The starting design is an antibody Fv set against the glucose PTS transporter subunit EIIB from Actinomycetes. Every structure and binding effect described here is a computed prediction, not a measurement.

Target: MSKAQQIVDGLGGAENLLDLEACITRLRTEVRHSDAVDVAALKACGAHGVLVSGNVVQVVVGPEADTLAEDIKELL

Starting design: VH: EVQLQQSGPELVKPGASVKISCKASGYTFTSHSINWVKQSHGKSLEWIGNIYPLNVVASYNQKFKGKATLTVDKSSTTAYMELRSLTSEDSAVYYCTRALKRGPGLAYWGQGTTLTVSS VL: DIVMTQSHKFMSTSVGDRVSITCKASQDVRGYLAWYQQKPGQSPKLLIYSASTRHTGVPDRFTGSGSGTDFTFTISSVQAEDLAVYYCQQGYGSTLTFGGGTKLEIK

Modelled complex:
């Protein structure tokens, strides 16, 4: 299972993911249900941190953020 | 081809519970949520909730919290919805449905399960 | 919850006419809007998603437009088989909500 797919699953699946963009080392996402986000799973697949503020979820992934964002968009 | 096959019609008494099944085939069951929708006679469609089978996380319309419980069985690729403390207001056709990919387009629908709650 | 309003519950038309059905959201849903057709005794059928994208196999006469709060579904040349109820549905909010439906009657 790709890292991109693991991140999508940790965000609650593709239907939970409304919006996504990369910002330097972070994936900035908007989700439908923040309680469907599995922070432990995101950290297990390599996230350095997860910041949840309302329905905005930022996943700190490091310098590969742009590549991961494009990979995730291809899964959607 | 993606198919959602629902269990048959139910006739039940007030106060009882019912469990409706939705057997999924033609795709990887854990990769997409199963949504549930209620349609009362002569009325519009109401989203009840969804469940993501991979992590078994369900999200509910607030109106249906306490009424509906969503579960899955990964080994049989089947989603379930249990409705509790049934009243005549629960009489409706219930659909399971799956989106295309991301977003709101519910492209795949079960045939519907008619629930009649009558004394 | 985001309320979806279809202002006309019934619309009467003739084969060959153009008909438009409107849908208004109580708040901005961006482009997360779908249109469904439901014929008597059948499950809903997805026609349009993402406000304007036609689902596979849906005839060209069915189109959708709009963004934000105001959306329109158009049948450019109505056919006899288009007798159905049409629903809009938003998918931006945490609770998916549907419009009340518009029943299209063919003379």
């Amino acid at each position: 299972m790709s890292k991109a797919q693991q991140i999508v699953d940790g965000l609650g699946g593709a239907e939970n993911l409304l919006d996504l963009e990369a910002c330097i080392t972070r994936l900035r996402t908007e989700v439908r249900h923040s309680d469907a986000v599995d922070v432990a799973a995101l950290k297990a697949c390599g996230a350095h941190g997860v910041l949840v503020s309302g329905n905005v979820v930022q996943v700190v992934v490091g310098p590969e953020a742009d590549t991961l964002a494009e990979d995730i968009k291809e899964l959607l | 081809e993606v198919q959602l096959q629902q269990s048959g019609p139910e006739l039940v008494k007030p106060g009882a519970s019912v469990k409706i099944s939705c057997k999924a085939s033609g795709y990887t069951f854990t990769s997409h949520s199963i949504n549930w929708v209620k349609q009362s006679h002569g009325k519009s469609l109401e989203w009840i909730g969804n469940i993501y089978p991979l992590n078994v996380v369900a999200s509910y319309n607030q109106k249906f919290k306490g009424k509906a419980t969503l579960t899955v069985d990964k080994s049989s690729t089947t989603a379930y919805m249990e409705l509790r403390s049934l009243t005549s207001e629960d009489s409706a056709v219930y659909y399971c449905t799956r989106a295309l990919k991301r977003g709101p387009g519910l492209a795949y629908w079960g045939q519907g399960t008619t629930l009649t709650v009558s004394s | 919850d985001i309320v979806m309003t279809q202002s006309h519950k019934f619309m009467s038309t003739s084969v060959g006419d153009r008909v438009s059905i409107t849908c208004k959201a109580s708040q901005d849903v961006r482009g997360y809007l779908a249109w469904y057709q439901q014929k008597p005794g059948q499950s809903p059928k997805l026609l349009i998603y993402s406000a304007s994208t036609r689902h596979t196999g849906v005839p060209d006469r069915f189109t959708g437009s709009g963004s934000g709060t105001d959306f329109t579904f158009t049948i450019s040349s109505v056919q006899a088989e288009d007798l159905a109820v049409y629903y809009c549905q938003q998918g931006y909010g945490s609770t998916l909500t549907f419009g009340g439906g518009t029943k299209l009657e063919i003379k």

Numbering is sequential along each chain. Binder residues carry VH or VL, and all others belong to the target.

VH Tyr52 hydrogen-bonds to helical Asp9 and lies against Gly12 and Gly13, while VH Asn35 hydrogen-bonds to Glu15. VL Arg30 forms salt bridges with Asp19 and Glu30, and the CDR-L3 backbone hydrogen-bonds to loop residues Arg32 and His33. Each round starts from the incumbent, the best design so far, and is judged against it.

## Round 1

Q: VL Leu96, in CDR-L3, only grazes Arg32. What does VL Leu96Tyr do?

A: It is predicted to be strongly beneficial and enters the incumbent. The tyrosine packs against and hydrogen-bonds to both Glu15 and Arg32, although VL Arg30 loses its Asp19 bridge. A long ring with a polar tip probably suits these charged neighbours better than leucine.

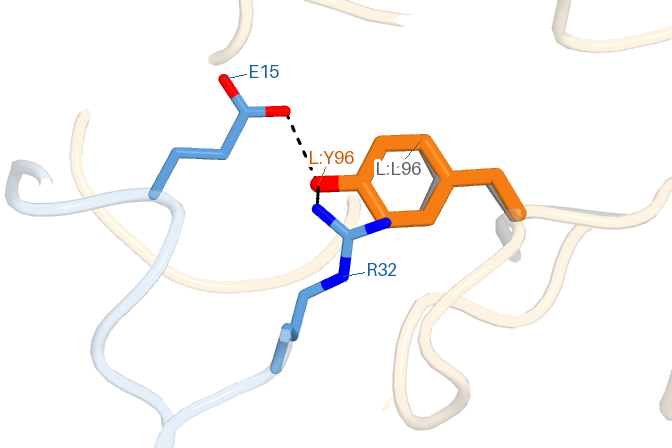
VL Leu96Tyr beside Glu15 and Arg32, with the old side chain gray, the new one orange and target residues blue. Each close-up shows one of several predicted models, with close polar atoms joined by dashes; the text goes by what most predictions agree on, which may be fewer bonds.

## Round 2

Q: VH Leu54, in CDR-H2, rests on Asp9. How does VH Leu54Phe fare?

A: The substitution is predicted to be neutral and is not kept. The ring also rests on Asp9, apparently adding bulk without finding another partner.

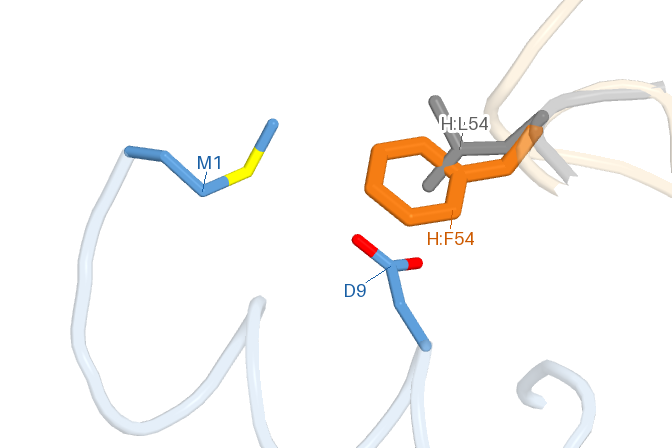
VH Leu54Phe with Met1 and Asp9.

## Round 3

Q: VH Asn55 brushes Asp9, and VH Pro104, in CDR-H3, has no lasting target contact. What follows from VH Asn55Lys + VH Pro104Ile?

A: A strongly deleterious effect is predicted. The lysine packs on Asp9 and bridges to Asp38, the isoleucine finds no partner, and VH Asn35 and VH Ala99 lose Glu15. Removing proline may reshape the loop, but neither substitution is isolated.

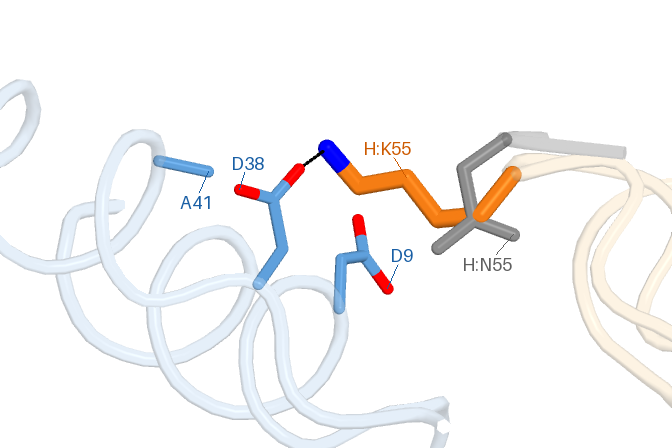
VH Asn55Lys with Asp9, Asp38 and Ala41.

## Round 4

Q: VL Tyr96 engages Glu15 and Arg32. What about VL Tyr96Glu?

A: This is predicted to be strongly deleterious. Glutamate bridges to Arg32 and hydrogen-bonds to His33, but it no longer contacts Glu15, which also loses its bond to VH Asn35. Repulsion between the acids and loss of the ring probably outweigh the salt bridge.

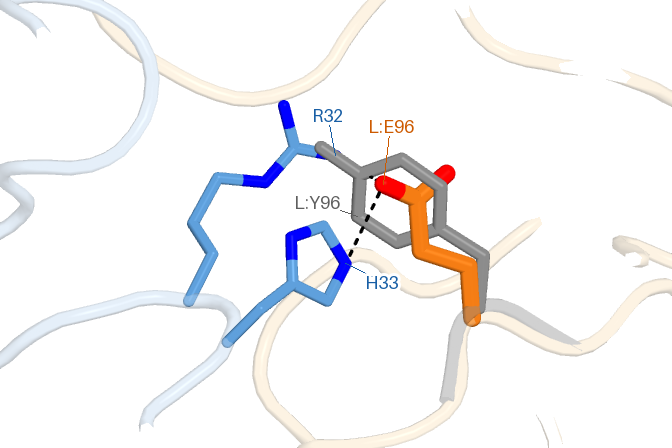
VL Tyr96Glu with Arg32 and His33, the old binder overlaid on the new pose.

## Round 5

Q: VH Leu106, in CDR-H3, just reaches Glu15. What does VH Leu106Phe change?

A: The prediction is strongly deleterious. Phenylalanine touches Glu15 just as lightly, and the contacts do not explain so large a loss.

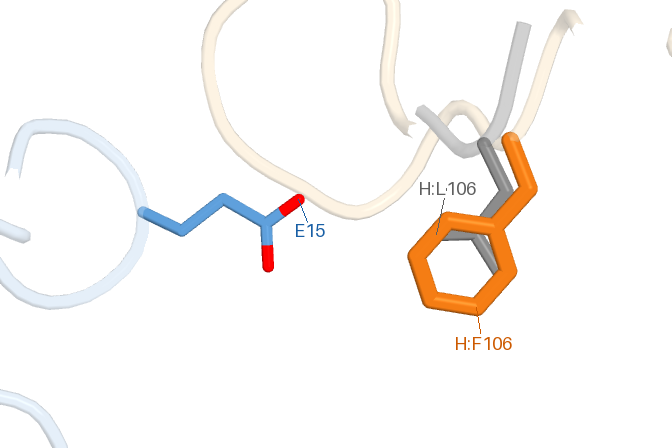
VH Leu106Phe near Glu15.

## Round 6

Q: VH Tyr52 bonds to Asp9 and covers Gly12 and Gly13, while VH Asn55 skims Asp9. How does VH Tyr52Phe + VH Asn55Asp compare?

A: The pair is predicted to be strongly deleterious, and no reliable binding pose emerges. Losing the hydroxyl could matter, as could adding an acid near Asp9.

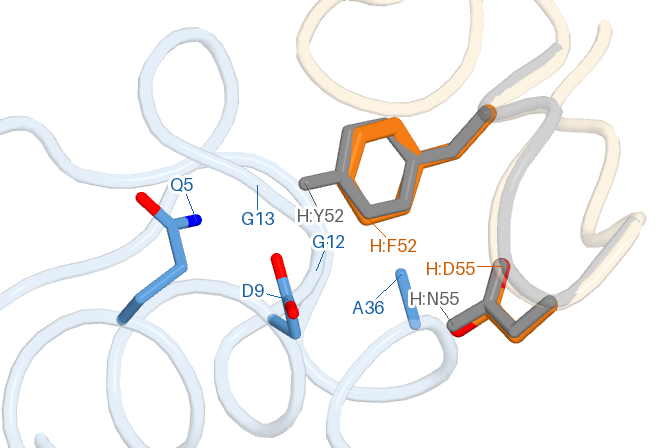
VH Tyr52Phe + VH Asn55Asp overlaid on the earlier pose, with Asp9, Gly12, Gly13 and Ala36.

## Round 7

Q: VL Tyr32, in CDR-L1, packs on Leu18 and bonds to its backbone, and VL Gly91 lightly touches Leu18 and Arg32. What comes of VL Tyr32Met + VL Gly91Tyr?

A: Together they are predicted to be strongly deleterious. Methionine keeps only the packing, and the new tyrosine bonds to Arg32 through its backbone. VL Tyr96 stops packing on Glu15, perhaps because a ring in place of glycine crowds CDR-L3.

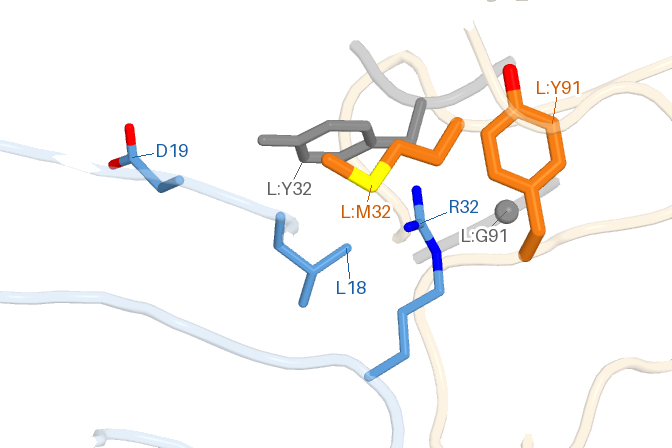
VL Tyr32Met + VL Gly91Tyr with Leu18, Asp19 and Arg32.

## Round 8

Q: VH Tyr52 spans Asp9, Gly12 and Gly13, and VH Ser59 lies against His33. What does VH Tyr52His + VH Ser59Thr do?

A: It is predicted to be strongly deleterious. Threonine still meets His33, and histidine keeps the Asp9 bond but packs only on Gly13. The smaller ring may cover too little surface, though threonine could share the blame.

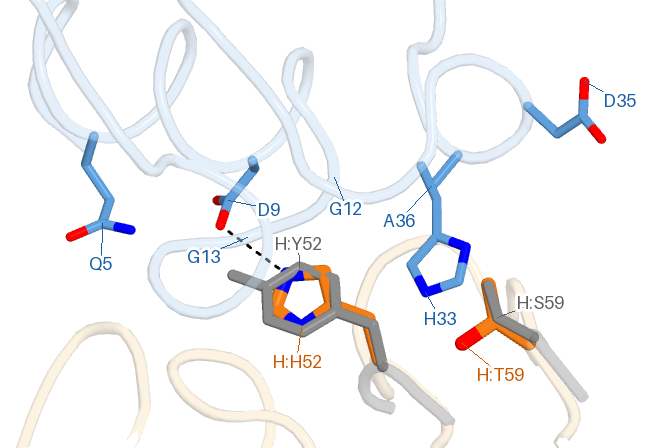
VH Tyr52His + VH Ser59Thr with Asp9, Gly12, Gly13 and His33.

## Round 9

Q: VH Tyr52 bonds to Asp9, and VL Tyr32 to the Leu18 backbone. How does VH Tyr52Lys + VL Tyr32Phe fare?

A: The combination is predicted to be deleterious. Lysine touches Gly12 and Ala36 without pairing with Asp9, while phenylalanine retains the Leu18 packing. Each position gives up a hydrogen bond, so either could contribute.

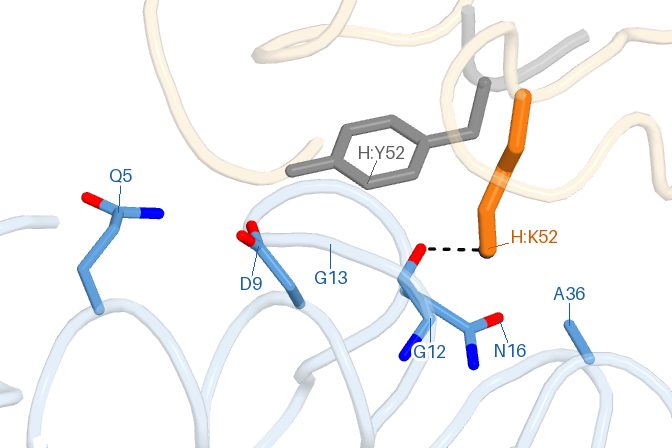
VH Tyr52Lys with Asp9, Gly12, Gly13 and Ala36.

## Round 10

Q: VH Ser33, in CDR-H1, hardly reaches Glu15, and VL Tyr32 packs and bonds at Leu18. What follows from VH Ser33Phe + VL Tyr32Phe?

A: This pair is predicted to be beneficial, and both join the incumbent. VH Phe33 packs against Glu15, Asn16, His33 and Ala36, while VL Phe32 stays on Leu18 without the hydrogen bond. VH Tyr52 now bonds to the backbone of Asp9 and Gly13, VH Ser31 gains a bond to Asp9, and VL Tyr92 loses its bond to Glu30. Filling the space beside VH Ser33 is a plausible cause, but is not isolated.

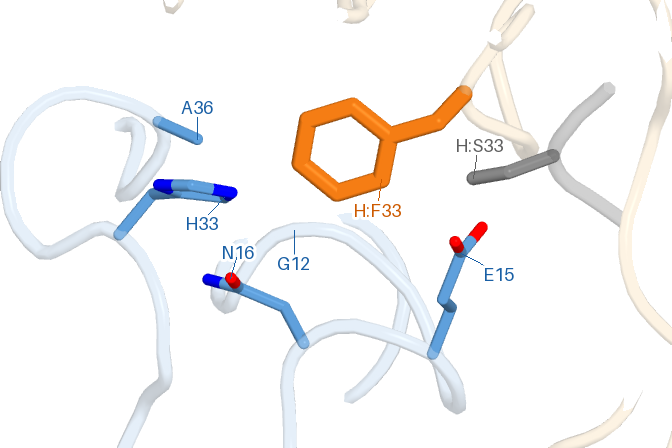
VH Ser33Phe among Glu15, Asn16, His33 and Ala36.

## Round 11

Q: VH Phe33 contacts Glu15, Asn16, His33 and Ala36, and VL Tyr92 rests on Leu18. What about VH Phe33Ser + VL Tyr92Leu?

A: A deleterious effect is predicted. Leucine preserves the Leu18 contact, but serine only grazes Glu15 and the bonding around Asp9 reverts. This fits a useful role for VH Phe33, although the leucine may also matter.

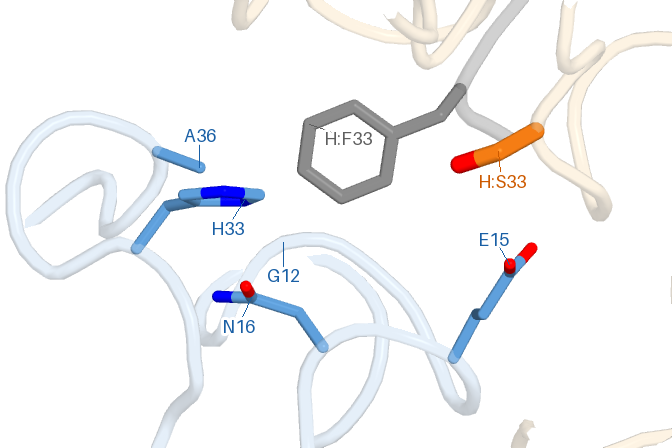
VH Phe33Ser with Glu15, Asn16, His33 and Ala36.

## Round 12

Q: VH Tyr52 bonds to the Asp9 and Gly13 backbone and packs on Gly12, Gly13 and Ala36, while VL Arg30 bridges to Glu30. What does VH Tyr52Leu + VL Arg30Phe do?

A: It is predicted to be strongly deleterious, leaving no dependable pose. Neither greasy replacement can make its predecessor's polar bonds, which may explain the result.

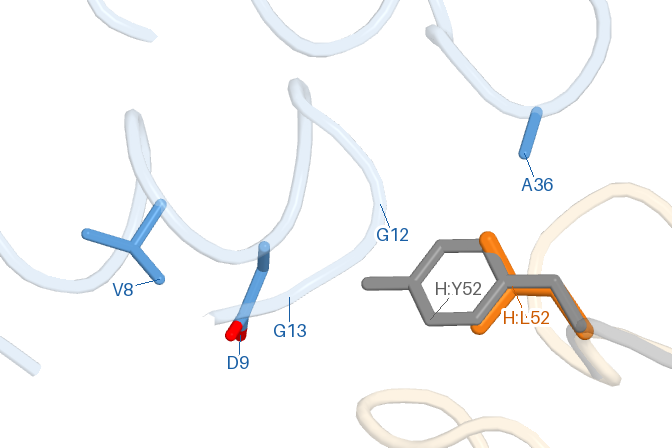
VH Tyr52Leu overlaid on the earlier pose, with Asp9, Gly12, Gly13 and Ala36.

## Round 13

Q: With VH Tyr52 on the glycines and VL Arg30 on Glu30, how does VH Tyr52Thr + VL Arg30Lys compare?

A: These substitutions are predicted to be strongly deleterious. Threonine touches only Ala36, and lysine holds no stable contact. Keeping a hydroxyl and a positive charge seems insufficient without the original reach and shape.

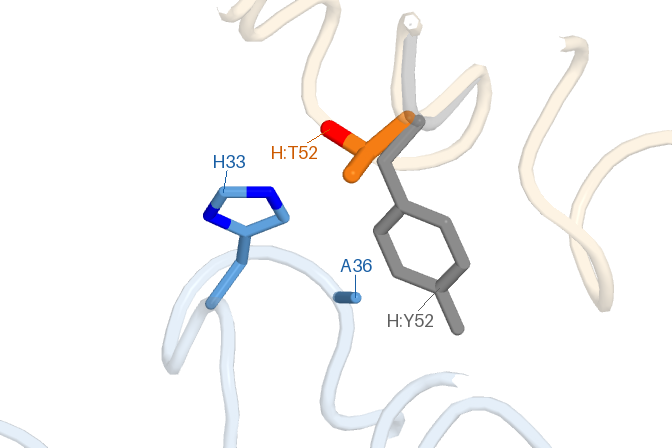
VH Tyr52Thr with His33 and Ala36, the old binder overlaid on the new pose.

## Round 14

Q: VH Tyr52 covers Gly12 and Gly13, and VH Arg102, in CDR-H3, leans on Leu76. What comes of VH Tyr52Arg + VH Arg102Asn?

A: The predicted effect is strongly deleterious. Arginine bonds to the Asp9 and Gly12 backbone and asparagine keeps Leu76, but VH Phe33 loses Asn16 and Ala36. Backbone bonds may not make up for the flat ring.

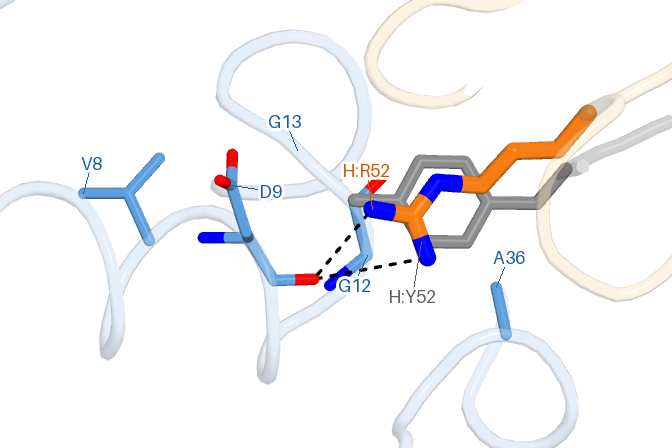
VH Tyr52Arg with Asp9, Gly12, Gly13 and Ala36.

## Round 15

Q: VH Tyr52 lies over the glycines, and VL Tyr92 against Leu18. What does VH Tyr52Ser + VL Tyr92Phe change?

A: The pair is predicted to be strongly deleterious. Serine scarcely meets Gly12, and phenylalanine trades Leu18 packing for a backbone bond to Arg32. Uncovering the glycines probably contributes.

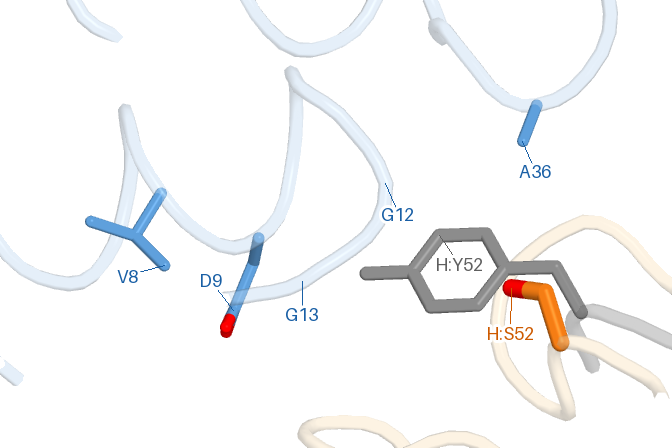
VH Tyr52Ser with Asp9, Gly12, Gly13 and Ala36.

## Round 16

Q: VH Arg102 packs on Leu76, and VL Ser94 brushes Arg32 and His33. How does VH Arg102Pro + VL Ser94Arg fare?

A: A strongly deleterious outcome is predicted. Proline keeps Leu76, and the new arginine packs on His33 and bridges to Asp35. However, VH Phe33 and VH Tyr52 both lose Ala36, suggesting that one or both substitutions shift the fit.

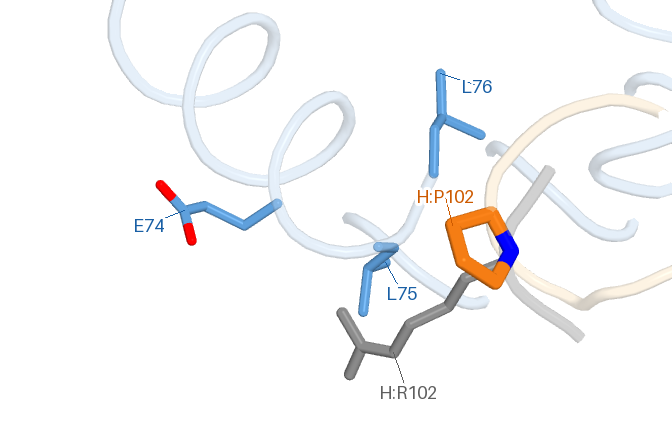
VH Arg102Pro with Glu74, Leu75 and Leu76.

## Round 17

Q: VH Leu54 touches Asp9, and VL Tyr92 touches Leu18. What follows from VH Leu54Phe + VL Tyr92Arg?

A: The combination is predicted to be beneficial and becomes the incumbent. Phenylalanine now reaches Asp38 and Ala41 as well as Asp9, and arginine bridges to Glu30 on a strand. Both wider packing and charge pairing could help. VH Leu54Phe alone was predicted to be neutral, but in an earlier design, so the credit cannot be divided.

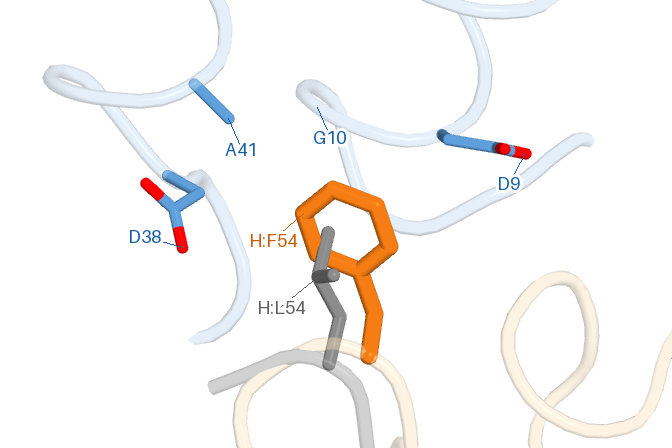
VH Leu54Phe with Asp9, Gly10, Asp38 and Ala41.

## Round 18

Q: VH Phe33 sits among Glu15, Asn16, His33 and Ala36. What does VH Phe33Lys do?

A: It is predicted to be strongly deleterious. Lysine packs only on Glu15, forming no salt bridge, and the bonds from VH Ser31 to Asp9 and VH Asn50 to His33 disappear. This site appears to reward a broad ring over a complementary charge.

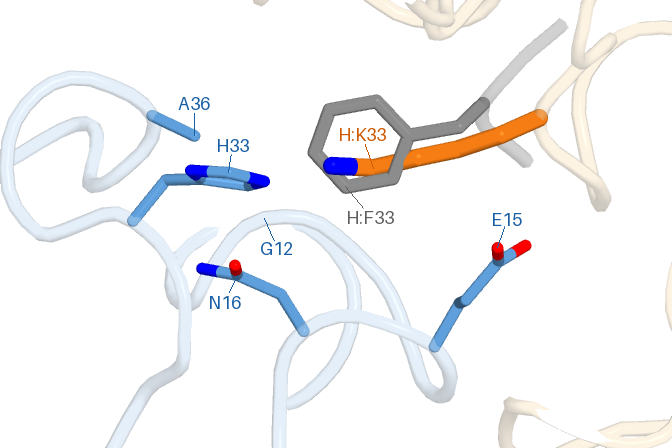
VH Phe33Lys with Glu15, Asn16, His33 and Ala36.

## What the predictions favor

The best design comes from round 17 and carries VH Ser33Phe + VH Leu54Phe + VL Tyr32Phe + VL Tyr92Arg + VL Leu96Tyr. It is predicted to bind far better than the start, with a confidently modelled interface.

Final design: VH: EVQLQQSGPELVKPGASVKISCKASGYTFTSHFINWVKQSHGKSLEWIGNIYPFNVVASYNQKFKGKATLTVDKSSTTAYMELRSLTSEDSAVYYCTRALKRGPGLAYWGQGTTLTVSS VL: DIVMTQSHKFMSTSVGDRVSITCKASQDVRGFLAWYQQKPGQSPKLLIYSASTRHTGVPDRFTGSGSGTDFTFTISSVQAEDLAVYYCQQGRGSTYTFGGGTKLEIK

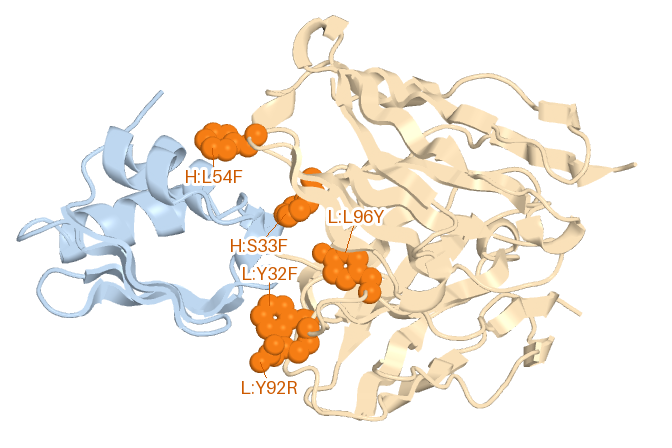
The whole final complex, with the target pale blue, the binder pale orange and side chains that differ from the start as orange spheres.

The predictions favor aromatic side chains at the core of the interface. VL Tyr96 supplies a ring and hydroxyl between Glu15 and Arg32, and VH Phe33 fills the space among Glu15, Asn16, His33 and Ala36. VH Tyr52 covers Gly12 and Gly13 while bonding to the backbone. Every variant replacing it fares worse, though each also carries a second substitution.

Around that core, the favored design places phenylalanines at VH 54, over Asp9, Asp38 and Ala41, and at VL 32, against Leu18. Arginines at VL 30 and VL 92 pair with Asp19 and Glu30, respectively.

The predictions argue against glutamate at VL 96, lysine at VH 33 and phenylalanine at VH 106, and less directly against replacing VL Gly91, VH Arg102 or VH Pro104. Above all, they disfavor gaining a salt bridge at the expense of the packing and hydrogen bonds around Glu15 and Ala36.